# A nanobody at the strand and helix of a Klebsiella efflux transporter

A lysine on a loop, just past the end of a β-strand, was the landmark of this site. Beside it lay a largely hydrophobic surface of strand and helix. The target was an efflux RND transporter permease subunit from Klebsiella, possibly a single domain of it, and the binder was a nanobody. Every structure and outcome here was predicted by computer, and none was tested experimentally.

Target sequence: PNIAQTQVKLIPKAPGMTPEEVESRVITPIEQEMLGIPNQAILRSAAKYAIADITIDFTDGTDIYWARQQVAERLSGVMGDLP

Starting nanobody: EVQLQESGGGLVQAGGSLRLSCAASGRTFSIYTMGWFRQAPGKEREFVAEINRSDGSTYYADSVKGRFTISRDNAKNTVYLQMNSLKPEDTAVYYCAAAEDENSAYLYWGQGTQVTVSS

Predicted complex (target, then binder):
Amino acid sequence: PNIAQTQVKLIPKAPGMTPEEVESRVITPIEQEMLGIPNQAILRSAAKYAIADITIDFTDGTDIYWARQQVAERLSGVMGDLP
Amino acid sequence: EVQLQESGGGLVQAGGSLRLSCAASGRTFSIYTMGWFRQAPGKEREFVAEINRSDGSTYYADSVKGRFTISRDNAKNTVYLQMNSLKPEDTAVYYCAAAEDENSAYLYWGQGTQVTVSS
């Protein structure tokens, strides 16, 4: 089916960081903030050299405007603390 | 808010080239970092390329570096993905995406355009 899941992709850049550093210094703080968002079905992440890939899938029926606002609010609160 | 529509997908032989376009409407295009993702059947949507809203710097997934080029034309509210030296592994639905800030938090998605690379 062509019905798209409400999904948010976070692609933070971490120049010069190893995957271990990306995991501990970028992914972990962001995931901690995202865990508080209600209606998330899946929170996944992958650490790569100099980049993170974080996926948030929301439960079926989640309003996309609301989901986008929740992610934006939480992200703005954590980005100042990241390298 | 921004609405995104991809175009330019199709069937191409390995070694060939395609240029994808993504037209944006709604909000001022220049405030967005723009990116391309792709998703093959049964796989997760994967990052391909992005172009930064502020300085136009680009970043590419290792699997496409040197073969794909992202560019943008703010006057036309359009982002492009030039795909050269295509391989069957590049077969996927390609999605245009927009992020509101420098942190590449992609919140806005297009409907996708199919790219099929035959051997």

Residues were numbered sequentially along each chain, without an antibody scheme. Each variant was made from the best design so far, the parent sequence, and compared with it.

In the starting model, the binder's CDR3 loop ran along the target strand, with backbone hydrogen bonds from Ser104 and Tyr106 to target Ile11 and Lys9. Binder Leu107 rested between strand and helix, while Glu50 in CDR2 formed a salt bridge with that landmark lysine, Lys13.

## CDR3 between strand and helix

The first variant combined p.Thr33Ser, p.Arg53Trp and p.Leu107Ile, and it underperformed in silico. Of the original residues, only Leu107 had steadily touched the target, at Val8, Arg68 and Val71. The variant could not be placed reliably, and no single mutation could be blamed.

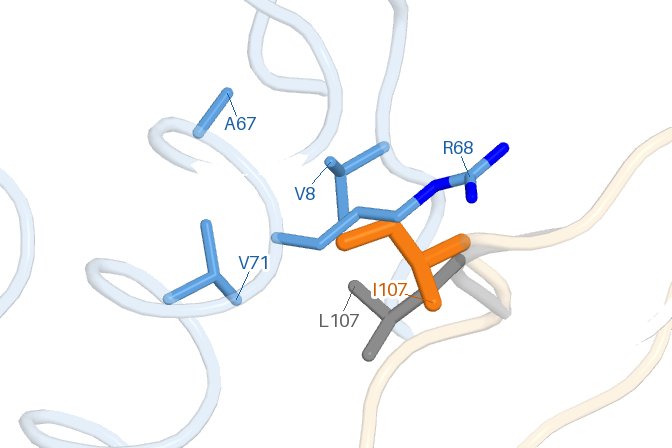
The p.Leu107Ile mutation is overlaid on the parent pose near target Val8, Arg68 and Val71, with the old side chain gray, the new one orange and target residues blue. Each close-up shows one of several predicted models, with close polar atoms joined by dashes; the description keeps to bonds found in a majority of the models.

With p.Ala105Glu, the modelled interaction got weaker. Alanine had only grazed target Lys9, Leu10 and Leu75. Glutamate reached target Val8, Leu10 and Val71, while binder Leu107 lost its contact with Val71. Placing a charge among hydrophobic side chains probably cost more than the added packing returned.

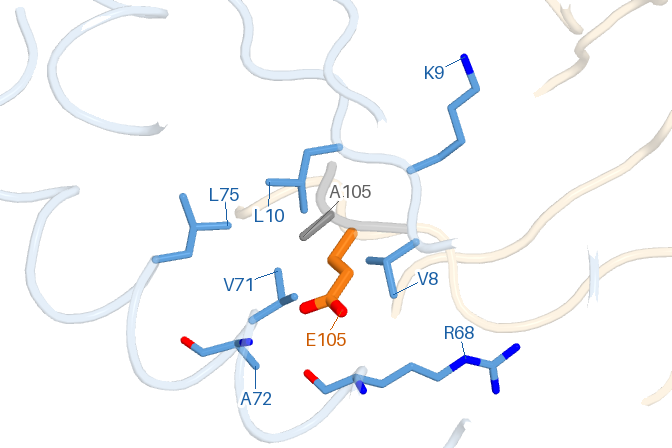
The p.Ala105Glu mutation is shown among target Val8, Leu10, Val71 and Leu75.

Next came p.Leu107Ile alone, which was inferior by the score. Isoleucine kept target Val8 and Val71 and added Leu10 and Ala72, but gave up both the packing and the backbone hydrogen bond with Arg68. Branching nearer the backbone may have suited this spot less well.

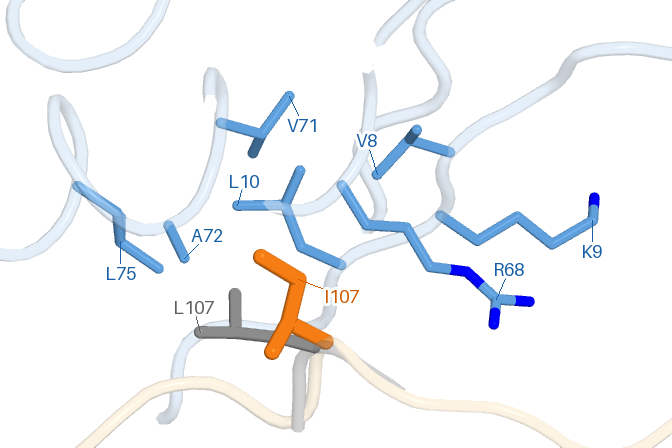
Here p.Leu107Ile appears near target Val8, Leu10, Arg68 and Val71, with the parent overlaid on the new pose.

A variant carrying p.Arg53Trp, p.Tyr106Leu and p.Leu107Phe was far inferior by the score. It altered both a strand-pairing tyrosine and the leucine facing the target helix, and no dependable pose emerged. The starting design remained the parent sequence.

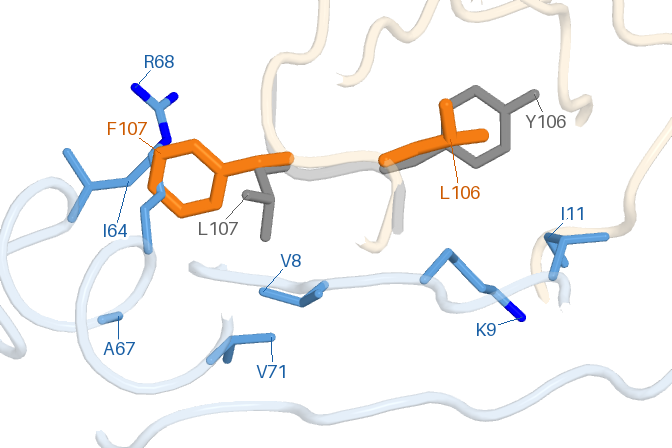
The p.Tyr106Leu and p.Leu107Phe mutations are overlaid on the parent pose near target Lys9, Ile11, Arg68 and Val71.

The p.Ala105Val variant outperformed the parent sequence in silico and replaced it. Where alanine had hardly reached the target, valine settled against Leu10, Pro12 and Leu75, and binder Glu1 gained contact with target Arg68. Set beside the glutamate result, this suggested that the space favored added bulk of a nonpolar kind.

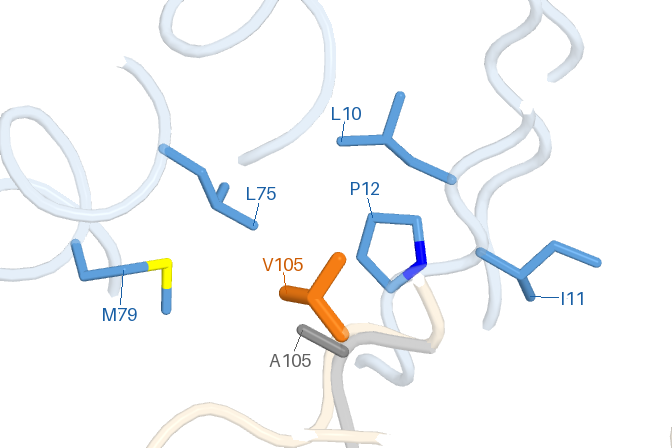
Here p.Ala105Val appears near target Leu10, Pro12 and Leu75, with the parent overlaid on the new pose.

## Around target Lys13 and Met79

With p.Glu50Asp, the modelled interaction got stronger, and the mutation was carried forward. Both acids formed the salt bridge to target Lys13, but now binder Phe47 also lay against that lysine. The shorter side chain may have let the lysine sit closer to the framework.

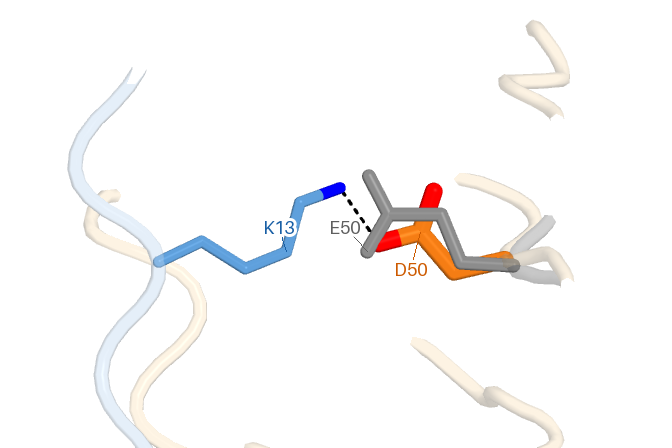
The p.Glu50Asp mutation is shown opposite target Lys13.

Together, p.Ala99Ser, p.Asp101Thr and p.Ser104Gln were superior by the score, and all were kept. The strand pairing had already shifted in the parent sequence, so binder position 104 bonded to the backbone of target Lys13. Glutamine preserved that bond but lost the packing there. Binder position 101 still touched target Met79, and position 99 still had no steady partner. Elsewhere, binder Asn103 gained a hydrogen bond to the backbone of target Pro83, and binder Arg45 lost one to target Lys48. These exchanges offered no clear explanation.

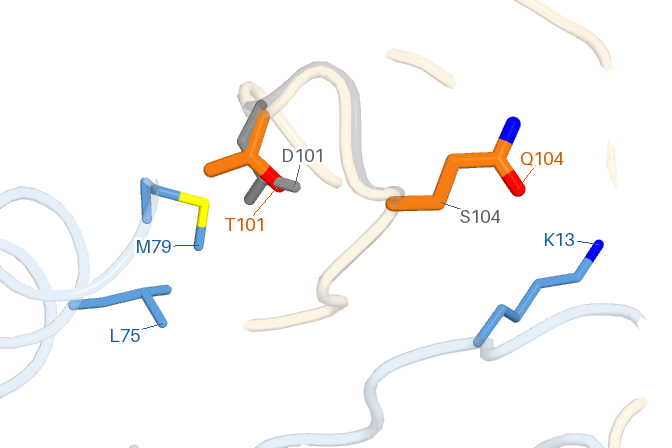
The p.Ser104Gln and p.Asp101Thr mutations are shown with target Lys13, Leu75 and Met79.

The p.Tyr106Asn variant was expected to be a much weaker binder. Tyrosine had paired with the backbone of target Ile11 and leaned on Lys13, whereas asparagine left the pose uncertain. Asparagine offers the same backbone groups, so the loss of the ring, or a lower preference for strands, may have mattered.

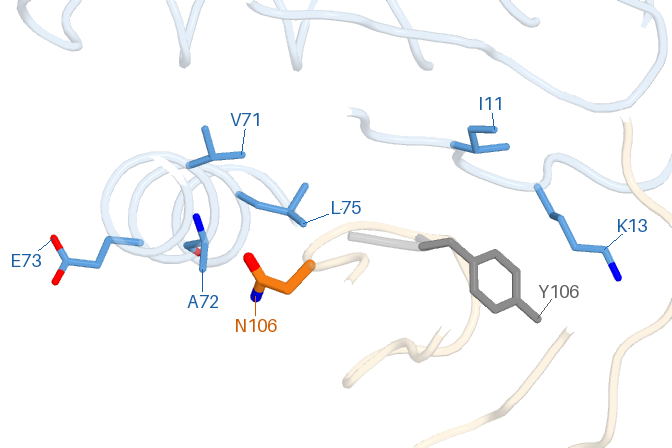
The p.Tyr106Asn mutation is overlaid on the parent pose near target Ile11 and Lys13.

The combination of p.Tyr59Gln, p.Thr101Tyr and p.Asn103Glu outperformed in silico and became the parent sequence. Threonine had touched only target Met79, while tyrosine covered Leu75 too, and binder Gln104 joined it on Met79. Binder position 103 gave up target Met79 and Pro83, position 59 still only brushed target Lys13, and binder Tyr106 lost that lysine. Broader hydrophobic cover was a plausible reason, though this variant isolated no mutation.

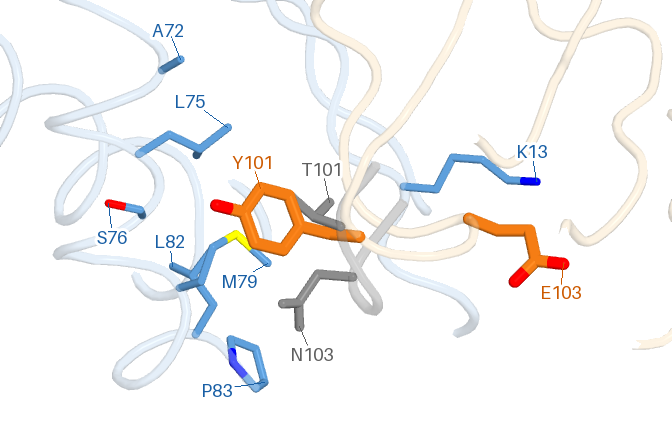
The p.Thr101Tyr and p.Asn103Glu mutations are shown with target Lys13, Leu75, Met79 and Pro83.

## The CDR3 tyrosines and their neighbours

Introducing p.Tyr101Phe, p.Tyr106Arg and p.Tyr108Pro made the modelled interaction much weaker. The tyrosines had respectively met target Leu75 and Met79, the Ile11 backbone, and Arg68. Proline might have distorted the loop, or arginine been repelled by nearby target lysines, but there was no reliable pose to judge from.

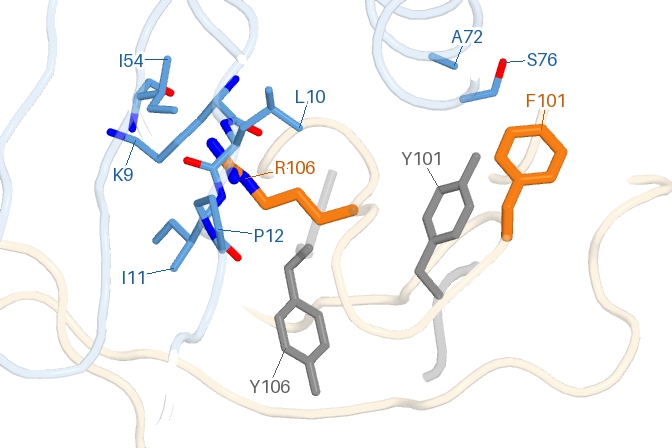
The p.Tyr106Arg and p.Tyr101Phe mutations are overlaid on the parent pose near target Lys9, Ile11, Ala72 and Ser76.

A variant with p.Tyr106Ser, p.Leu107Val and p.Tyr108Met underperformed greatly in silico. Leucine had nestled among target Leu10, Arg68, Val71 and Ala72. With it shortened and both flanking rings removed, the binder found no convincing position, and the effects could not be separated.

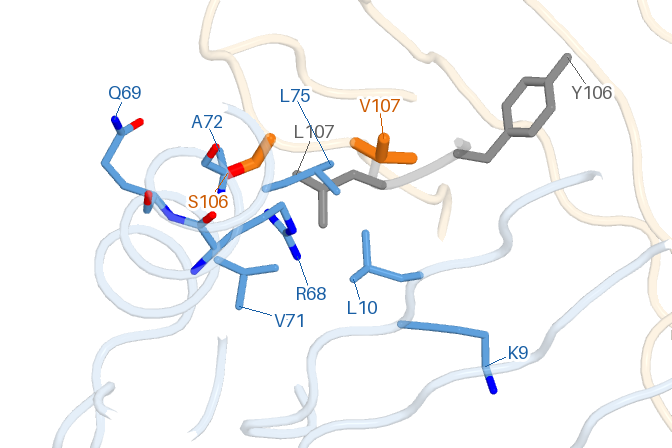
The p.Leu107Val and p.Tyr106Ser mutations are overlaid on the parent pose near target Leu10, Arg68, Val71 and Ala72.

Combining p.Asp50Asn, p.Tyr101Leu and p.Leu107Gly gave a variant far inferior by the score. It removed the charge facing target Lys13, the ring over Leu75 and Met79, and the side chain wedged between strand and helix. Any of these could have accounted for its uncertain placement.

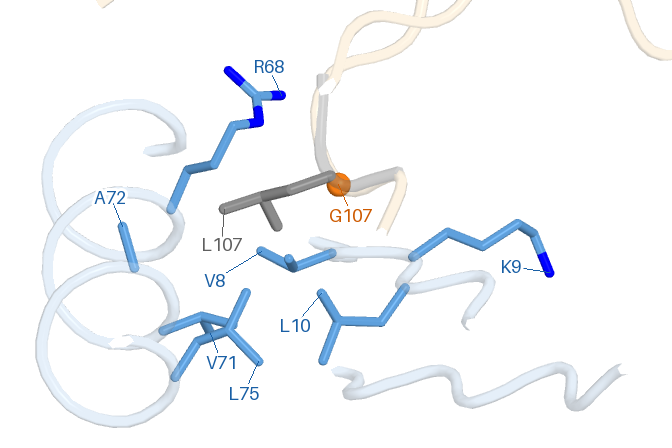
The p.Leu107Gly mutation is overlaid on the parent pose near target Leu10, Arg68, Val71 and Ala72.

With p.Tyr106Trp, the nanobody was expected to be a weaker binder. Tryptophan kept the backbone bond to target Ile11 and added packing there, but binder Phe47 lost target Lys13 and binder Gln104 lost target Met79. The setback was milder than with asparagine, suggesting that a ring supported the pairing while a larger one disturbed its neighbours.

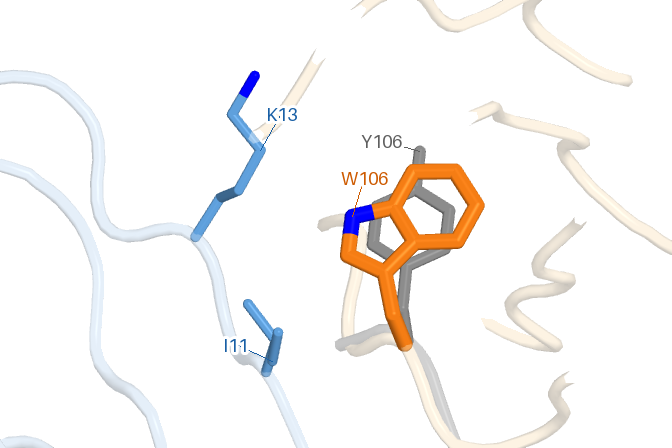
The p.Tyr106Trp mutation is shown beside target Ile11 and Lys13.

After p.Tyr108Gly, the modelled interaction got far weaker. Tyrosine had lain against target Arg68, and glycine made no lasting contact. Binder Glu1 lost its salt bridge to that arginine and binder Leu107 its packing, although the backbone of binder Trp109 gained a hydrogen bond to it. The ring had probably held the arginine in place for its other partners.

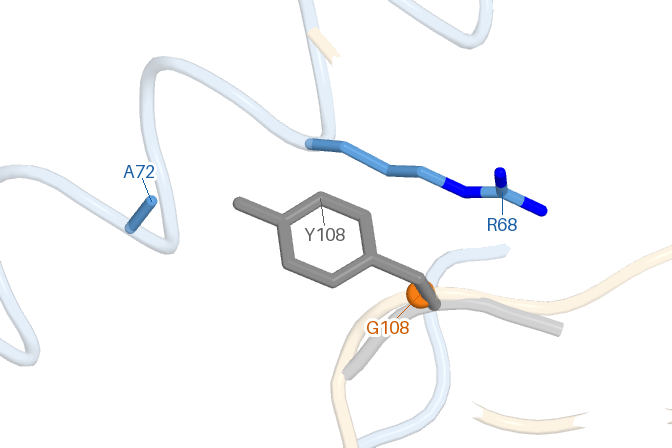
The p.Tyr108Gly mutation is shown beside target Arg68 and Ala72.

## The CDR2 salt bridge and the helix surface

The reversion p.Asp50Glu was far inferior by the score. Glutamate kept the salt bridge and added packing against target Lys13, which also gained a hydrogen bond from binder Gln59, while binder Gln104 lost target Met79. The contacts did not explain so large a drop, but both comparisons at this position favored aspartate.

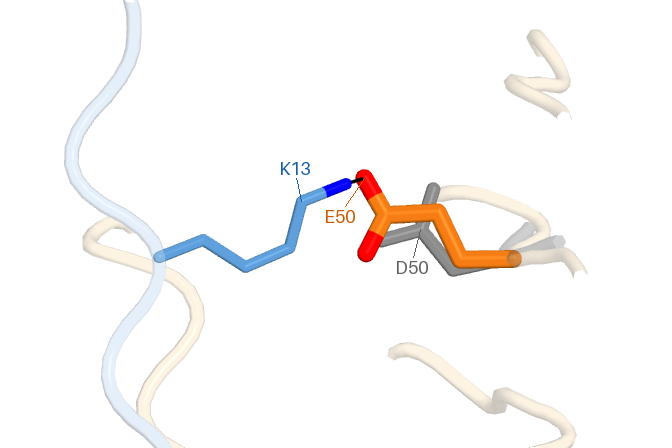
The p.Asp50Glu mutation is shown opposite target Lys13.

The p.Tyr101Pro variant underperformed by a wide margin in silico. Proline held neither of tyrosine's target partners, Leu75 and Met79, and binder Gln104 also left Met79. New contacts from binder Glu103 and Val105 apparently could not offset the missing ring, and proline may also have strained the loop.

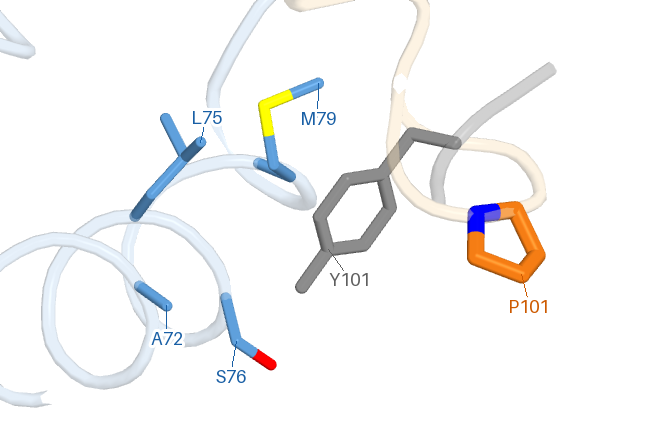
The p.Tyr101Pro mutation is shown with target Ala72, Leu75, Ser76 and Met79.

## The whole interface

The best design was the ninth variant, carrying p.Glu50Asp, p.Tyr59Gln, p.Ala99Ser, p.Asp101Tyr, p.Asn103Glu, p.Ser104Gln and p.Ala105Val. It was far superior to the start by the score, and its interface was predicted with confidence.

Final nanobody: EVQLQESGGGLVQAGGSLRLSCAASGRTFSIYTMGWFRQAPGKEREFVADINRSDGSTQYADSVKGRFTISRDNAKNTVYLQMNSLKPEDTAVYYCAASEYEEQVYLYWGQGTQVTVSS

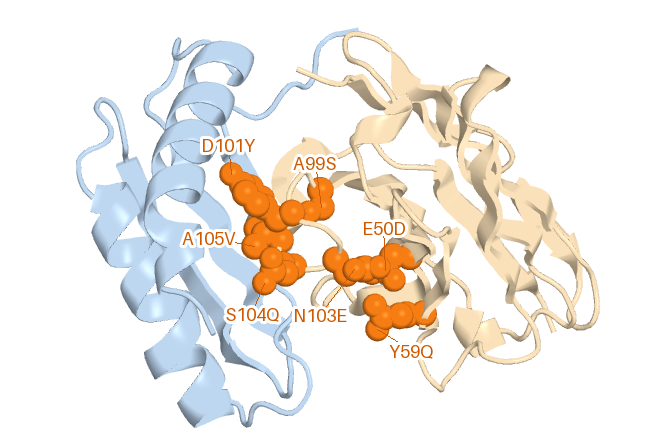
The final complex is shown with the target pale blue, the binder pale orange and side chains that differ from the start as orange spheres.

The predictions favored a CDR3 paired with the target backbone, through binder positions 104 and 106 to target Lys13 and Ile11, supported by framework Phe37, Arg45, Phe47 and Trp109. Tyrosine served best among the residues tried at 106. Against the target's hydrophobic surface, they favored a compact nonpolar valine at binder position 105, leucine at 107 and tyrosine at 101. The target's basic residues were best met by a short acid, binder Asp50, at Lys13, and by a ring, binder Tyr108, at Arg68.

They disfavored glutamate at binder positions 50 and 105, proline at 101, asparagine or tryptophan at 106, isoleucine at 107 and glycine at 108. Extra contacts alone did not make a design better: the predictions favored side chains whose length, shape and polarity fitted without displacing their neighbours.